# Substitutions in a minibinder against a YchJ-like domain

The site on this target, a YchJ-like middle NTF2-like domain-containing protein from Alphaproteobacteria, poses a mixed chemical problem. Aromatic and aliphatic side chains lie among charges, amides and exposed backbone groups, so a binder must cover nonpolar surface without leaving buried polar atoms unpaired.

Target sequence: MSASCPCQSGKDFAACCQPFLESRALPETAEQLMRSRYSAYATKQLEYLKDTLWPRYQKSFSAVDTAAYLEQTQWVGLEILSTEKGLASDAIGSVLFCAKYIAQGKFGEQRELSLFKKRKGRWYYVEPLQEGSRL

Starting 76-residue minibinder: MSARERRRALRREFEEVVRRVKEALRRGASPEERRRLARELEAAYERLREAYGGNNPGGFMASPAYVLYLLSLLEQ

Backbone model:
């Protein structure tokens, strides 16, 4: 029996994000990448978070600082609100999501419209966009 | 300056404040310096958040959870 995926897709972890986190497959869509990055936060997969950043931004990633931060944060929900492009045949996409967490004993939300780009067959997280932006 | 350029500038400003917060914590900065940095961090985060329409400047480097974490360290 396998655990439910942290990304709350309704699938088991083994059939959802786990293959991506274990580098056995690559996300085919921006949404799959976004869900896998959320699962990486929830399961503290630091190298996955670094490796899926748009390459220019990987240099500023601090594994030590990120690990310390994640130890103080519990990720408790994810909802995908909308997507634009980001399909397997696209090279750009955006995902609007709401991630829920507990930190310092308090519930909070991270609502973000995120930009994703595909380069050499791999999807990367690029940066947040102003909500309301269109591709 | 375009809105996109302004958002990028605000993100760089926020990242610089985060860098200074982390350095100050590492060397054991005074309570006064920690309070000043907490105000700077909150101000930089709020400017960035407003530029992104409220609650959307997240990602791994500017998430509200990460800001709360840093503020809790400065409080100690």
């Amino acid at each position: 029996m396998s655990a439910s995926c942290p990304c709350q897709s309704g699938k088991d972890f083994a059939a959802c994000c786990q293959p991506f986190l274990e580098s056995r497959a690559l996300p085919e869509t921006a949404e799959q990448l976004m869900r896998s990055r959320y699962s990486a936060y929830a399961t503290k997969q630091l190298e996955y978070l670094k490796d899926t950043l748009w390459p220019r931004y990987q240099k500023s990633f601090s594994a030590v600082d990120t690990a310390a931060y994640l130890e103080q944060t519990q990720w408790v929900g994810l909802e995908i609100l909308s997507t634009e492009k980001g399909l397997a045949s696209d090279a750009i996409g955006s995902v609007l999501f709401c991630a829920k967490y507990i930190a310092q004993g308090k519930f909070g939300e991270q609502r973000e419209l995120s930009l994703f780009k595909k380069r050499k067959g791999r999807w990367y997280y690029v940066e947040p966009l102003q909500e309301g932006s269109r591709l | 300056m375009s809105a996109r350029e302004r958002r990028r500038a605000l993100r760089r400003e926020f990242e610089e404040v985060v860098r200074r917060v982390k350095e100050a914590l590492r060397r054991g900065a005074s309570p006064e310096e920690r309070r000043r940095l907490a105000r700077e961090l909150e101000a930089a985060y709020e400017r960035l958040r407003e530029a992104y329409g409220g609650n959307n400047p997240g990602g791994f480097m500017a998430s509200p959870a990460y800001v709360l974490y840093l503020l809790s360290l400065l409080e100690q």

Every structure and binding effect described here was computed rather than measured. In each step, a script made substitutions in the parent sequence, meaning the best binder so far.

## Step 1: F60W and L68Y

F60W with L68Y was inferior by the score. In the binder loop between helices 2 and 3, Phe60 had rested against target Tyr41, which tryptophan only grazed. In binder helix 3, Leu68 had covered target Ala103 and Gln104, whereas tyrosine just reached the latter. Neither larger ring appeared to fit closely, and the parent sequence was kept.

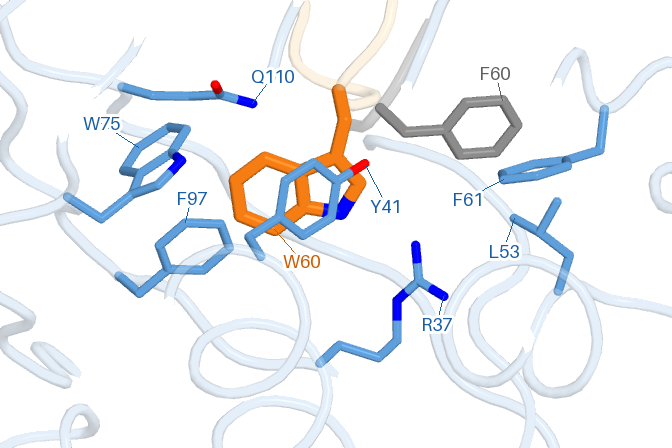
F60W is shown near target Arg37, Tyr41 and Trp75, with the old side chain gray, the new one orange and target residues blue. The close-ups each come from a single predicted structure, whose polar contacts are dashed; the text goes by what most predictions agree on, which may be fewer bonds.

## Step 2: P64M and L68Y

Predicted affinity was lower with P64M and L68Y, which were dropped. Binder Pro64, in helix 3, had lain against target Tyr101 and Gln110. The variant could not be placed reliably on the target, so no new contacts could explain the result.

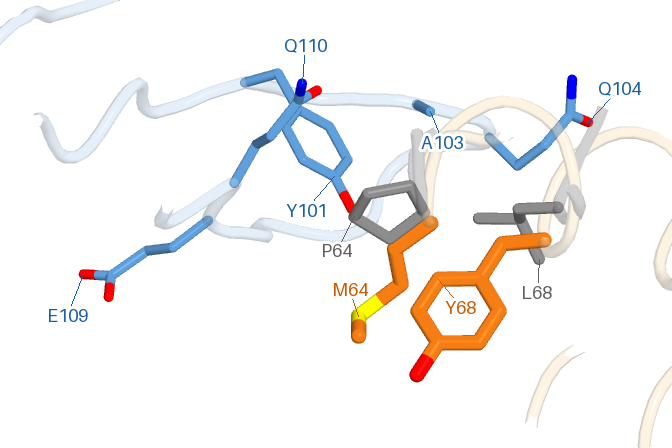
P64M and L68Y are shown with target Tyr101, Ala103, Gln104 and Gln110.

## Step 3: G59L and F60W

The modelled interface improved with G59L and F60W, and both entered the parent sequence. Binder Gly59 had made a backbone hydrogen bond to target Glu112, while leucine instead met the nonpolar ring of target Pro128. Binder Gly58 gained a backbone bond to target Tyr125, and binder Arg11 a salt bridge to target Glu127, although binder Leu68 lost its packing. Since the tryptophan again made only marginal contact, leucine was the likelier contributor, but it was not tested alone.

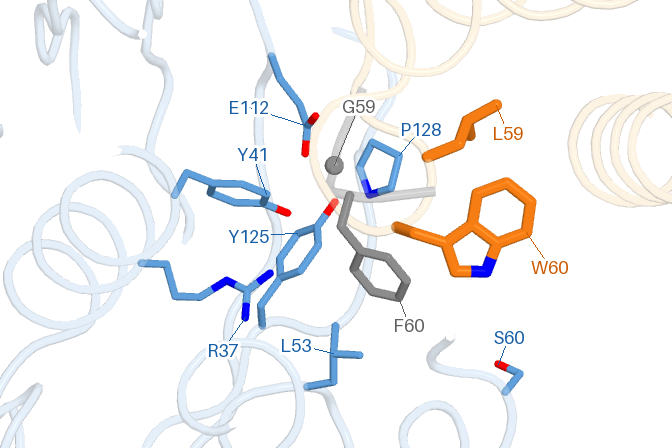
G59L and F60W appear among target Tyr41, Glu112, Tyr125 and Pro128.

## Step 4: N56M and S72N

N56M and S72N were predicted to be harmful together and were discarded. Binder loop residue Asn56 had hydrogen-bonded to the backbone of target Glu109, whereas methionine only brushed target Gln110 and Arg111. In binder helix 3, Asn72 engaged target Gln104 more fully than serine had, perhaps too little to repay the lost bond.

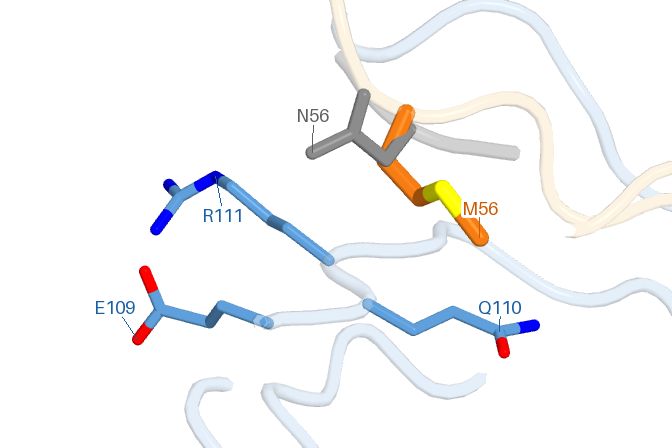
N56M is shown beside target Glu109, Gln110 and Arg111.

## Step 5: N56Q and G58P

With N56Q and G58P, the modelled interface deteriorated sharply, and the parent sequence stood. Binder Gln56 leaned on target Gln110 instead of bonding to target Glu109. Binder Pro58 met target Pro128 but lost glycine's backbone bonds to target Glu112 and Tyr125. Proline lacks an amide hydrogen and restricts backbone angles, which may have suited this loop poorly.

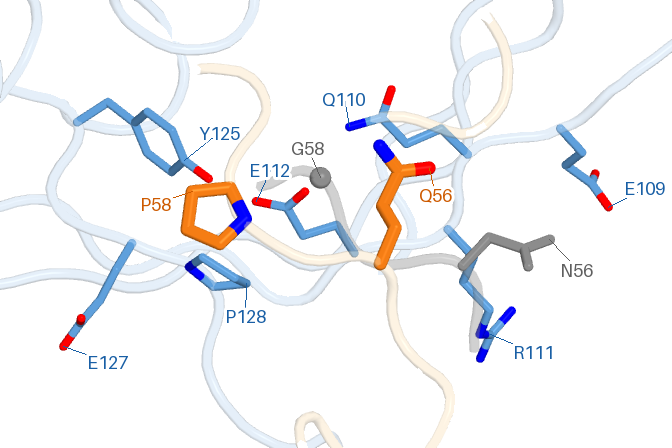
N56Q and G58P are drawn with target Glu109, Gln110, Glu112, Tyr125 and Pro128.

## Step 6: Y52F and P64A

Y52F plus P64A gave lower predicted affinity and was set aside. Tyr52, in binder helix 2, had spanned target Pro128 and Leu129, but phenylalanine retained only the proline. Binder Ala64 scarcely reached target Tyr101 and Gln110, and binder Asn56 and Gly58 each lost a hydrogen bond. Trimming both flanks may have loosened the loop between them.

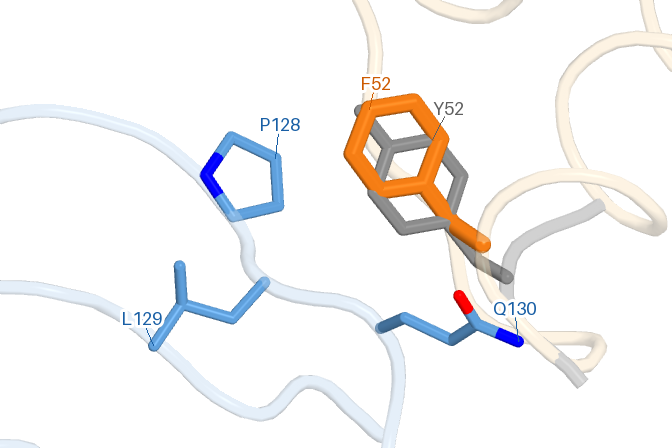
Y52F is shown against target Pro128, Leu129 and Gln130.

## Step 7: N55Q and Y66I

The N55Q and Y66I variant was far inferior by the score and was rejected. Binder loop residue Asn55 had contacted target Arg111 and hydrogen-bonded to target Glu131. In helix 3, binder Tyr66 had bonded to target Asp65 and rested on target Tyr69. No dependable complex emerged, leaving the cause unresolved.

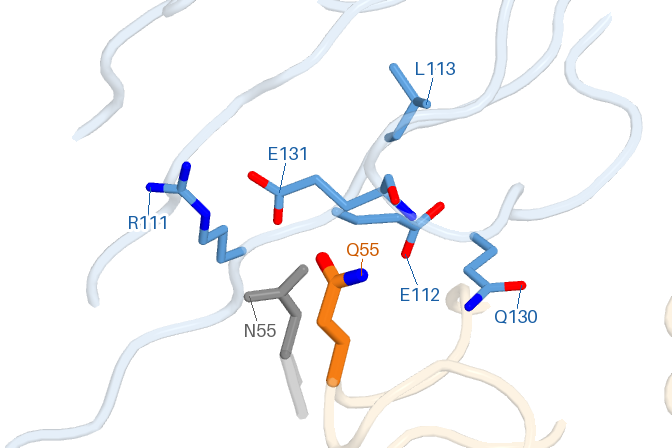
N55Q appears near target Arg111, Leu113 and Glu131.

## Step 8: K22R and A62W

Combining K22R with A62W was predicted to be harmful, so neither was kept. In binder helix 1, arginine preserved lysine's salt bridge to target Asp65, and binder loop position 62 had no persistent target contact before or after. The contacts did not explain the decline.

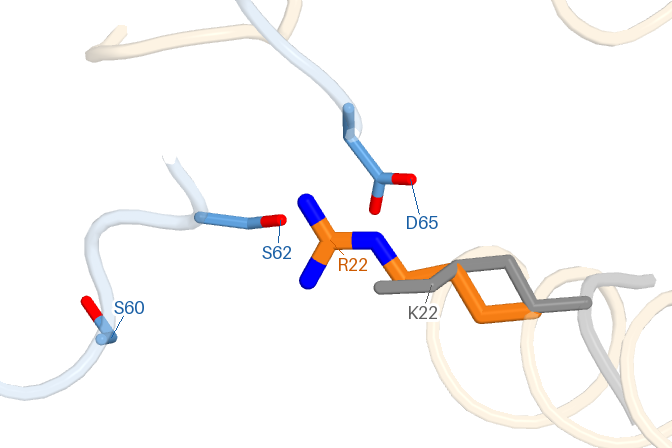
K22R is shown with target Ser60, Ser62 and Asp65.

## Step 9: A51L and Y52Q

The modelled interface deteriorated with A51L and Y52Q, and both were dropped. In helix 2, binder Leu51 gained a backbone hydrogen bond to target Gln130, which alanine had only grazed. Binder Gln52 bonded to the backbone of target Leu129 but gave up the tyrosine's packing. Bonds from binder Arg7 to target Gln130 and binder Gly58 to target Glu112 also vanished. The new polar contacts apparently did not offset these losses.

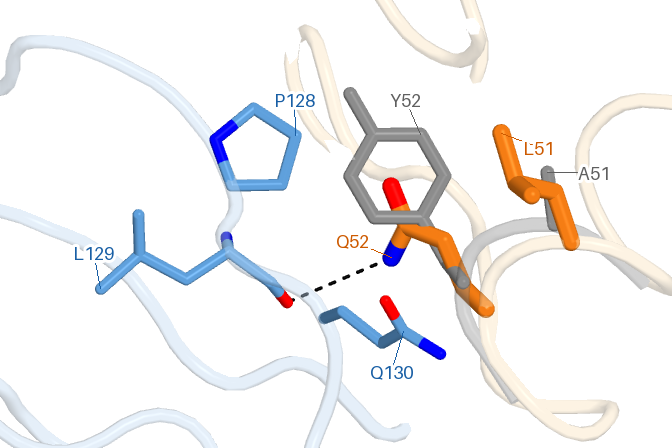
A51L and Y52Q are drawn beside target Pro128, Leu129 and Gln130.

## Step 10: R7L and P57L

R7L and P57L lowered predicted affinity, leaving the parent sequence unchanged. In helix 1, binder Arg7 had hydrogen-bonded to target Gln130, which a leucine side chain cannot do. In the loop, binder Leu57 traded proline's packing against target Pro128 for a backbone bond to target Gln110. Binder Gly58 lost its bond to target Tyr125, suggesting that the loop had shifted.

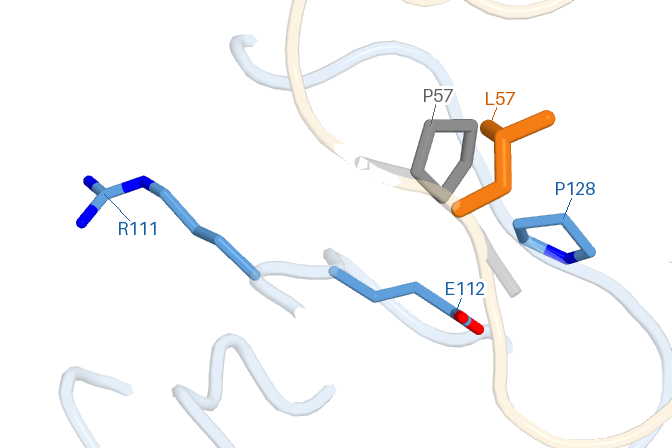
P57L is shown near target Arg111, Glu112 and Pro128.

## Step 11: R7K and P64E

R7K together with P64E was predicted to be very harmful and was discarded. Binder Lys7 only skimmed target Gln130, without arginine's hydrogen bond. Binder Glu64 bonded to target Tyr101 but lost proline's packing, and binder Tyr52 parted from target Leu129. Partly removing a carboxylate from water may have added to the cost.

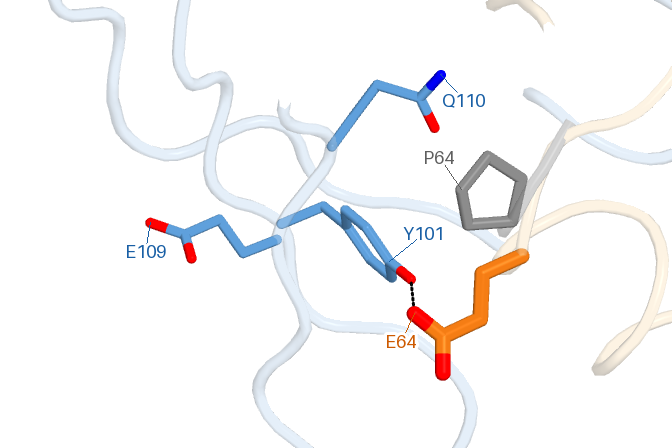
P64E appears with target Tyr101, Glu109 and Gln110.

## Step 12: A65E and Y69F

Predicted affinity was much lower with A65E and Y69F, which were not retained. In helix 3, binder Ala65 had nestled against target Tyr69 and Tyr101, and binder Tyr69 against target Ala68 and Tyr69. The variant had no trustworthy placement, so crowding of the target rings by a charged side chain remained only a possible explanation.

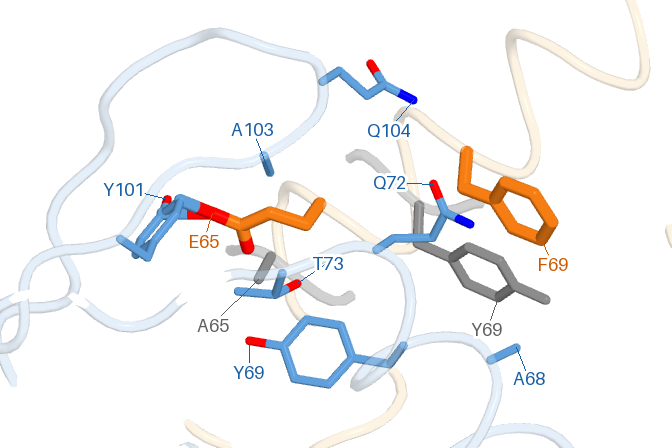
A65E and Y69F are shown among target Ala68, Tyr69, Gln72 and Tyr101.

## Step 13: A3E and P64M

By the score, A3E with P64M was markedly inferior, and the parent sequence was kept. Binder position 3, in helix 1, held no lasting target contact in either form. Binder Met64 made only glancing contact with target Tyr101 and no longer covered target Gln110. This pointed to the loss of proline, although an indirect effect of the added charge could not be excluded.

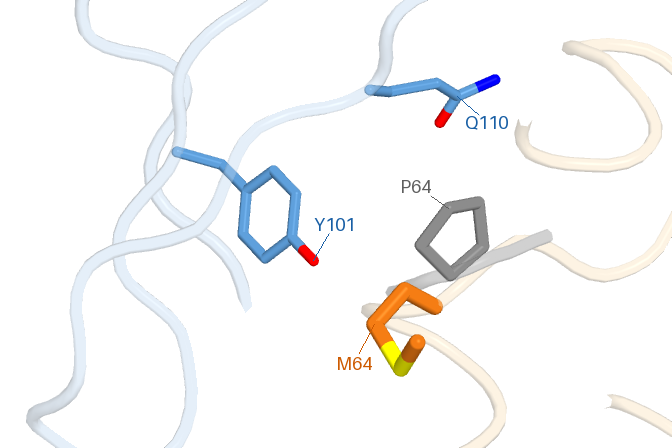
P64M is drawn beside target Tyr101 and Gln110.

## Step 14: Y52L and G58M

The modelled interface deteriorated greatly with Y52L and G58M, so both were rejected. Binder Leu52 still covered target Pro128 and Leu129. Binder Met58 added packing against target Phe97, Gln110 and Glu112, but lacked glycine's bond to target Tyr125. Binder Arg7 lost its hydrogen bond, and binder Arg8 approached the like-charged target Arg56. Accommodating methionine may have displaced other parts of the binder.

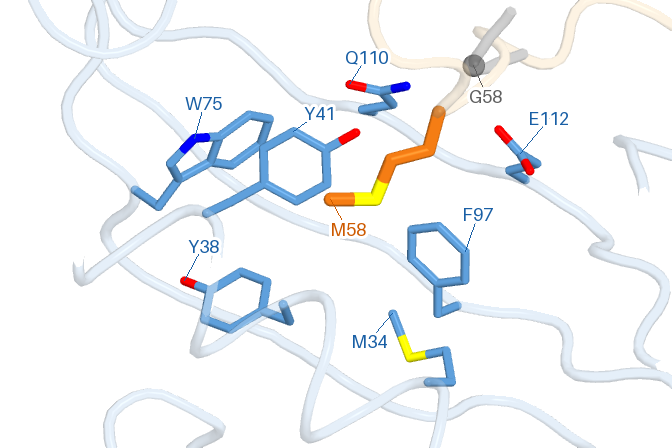
G58M is shown among target Trp75, Phe97, Gln110 and Glu112.

## Step 15: N56D and W60Q

N56D and W60Q were predicted to be helpful together and joined the parent sequence. Binder Asp56 exchanged asparagine's bond to target Glu109 for packing against target Gln110, and bonded to the backbone of target Arg111 through both its side chain and its backbone. Binder Gln60, like tryptophan, made only light contacts, now including target Leu53 and Tyr57. Closer pairing with the target strand plausibly helped, though the two effects were not separated.

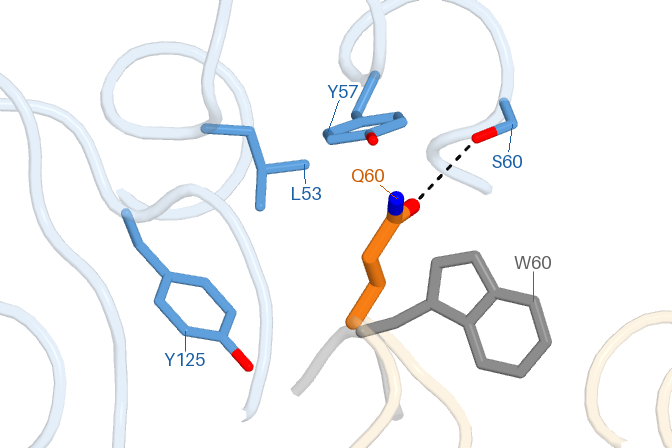
W60Q appears near target Leu53, Tyr57, Ser60 and Tyr125.

## Step 16: N55L and L59W

Predicted affinity was much higher with N55L and L59W, and both were carried forward. Binder Leu55 gave up asparagine's hydrogen bond to target Glu131 but settled against target Leu96, Arg111, Leu113 and Glu131. Binder Trp59 kept leucine's contact with target Pro128, extended over target Glu127 and made a backbone bond to target Tyr125. Binder Pro64 lost its packing with target Tyr101. Greater nonpolar burial around the hydrogen-bonded loop probably accounted for the joint gain.

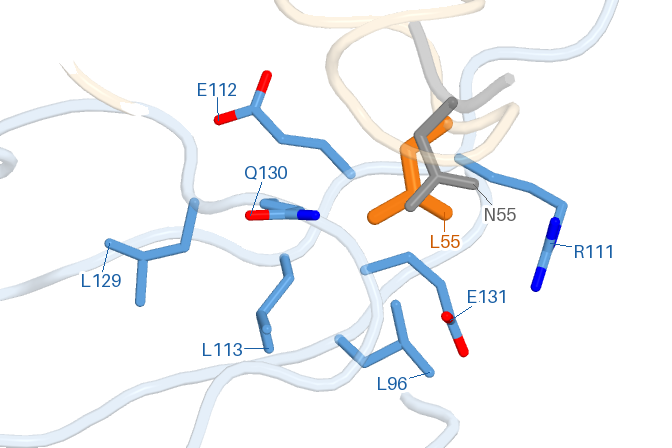
N55L is shown with target Leu96, Arg111, Leu113 and Glu131.

## The design with N55L, N56D, G59W and F60Q

The best design overall came from step 16. It differed from the start only in the loop, was far superior to it by the score, and had a confidently predicted interface.

Final sequence: MSARERRRALRREFEEVVRRVKEALRRGASPEERRRLARELEAAYERLREAYGGLDPGWQMASPAYVLYLLSLLEQ

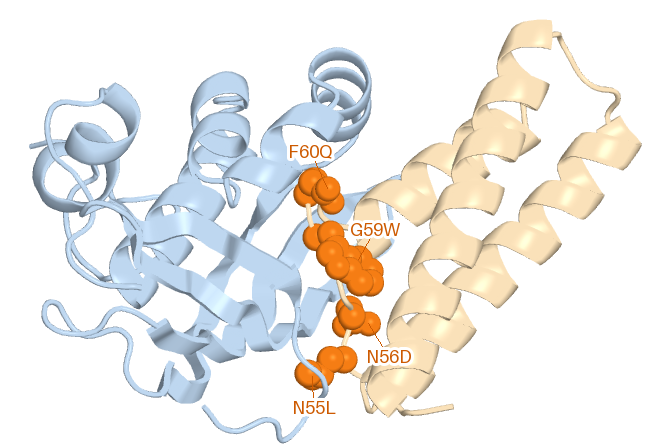
The whole final complex is shown with the target pale blue, the binder pale orange and side chains that differ from the start as orange spheres.

## What the predictions favored

The predictions favored a binder loop combining backbone hydrogen bonds with nonpolar packing, although paired substitutions left each individual preference an inference. Binder Leu55 covered target Leu96 and Leu113, the short polar binder Asp56 paired with the backbone of target Arg111, and binder Trp59 lay over target Glu127 and Pro128. Binder Pro57 and Gly58 were best left in place, and position 60 did not require an aromatic ring.

Outside the loop, the favored binder kept Tyr52 on target Pro128 and Leu129, Arg7 as a hydrogen-bond donor to target Gln130, and a positive Lys22 opposite target Asp65. Its helix 3 presented compact Pro64 to target Gln110, small Ala65 to the target's aromatic rings, and its own Tyr66 and Tyr69 to target Tyr69.

The predictions argued against longer side chains at binder position 56, proline or bulk at 58, replacement of binder Tyr52 or Pro64, and glutamate at binder positions 64 or 65. Added contacts often failed to raise predicted affinity when the loop lost hydrogen bonds in exchange.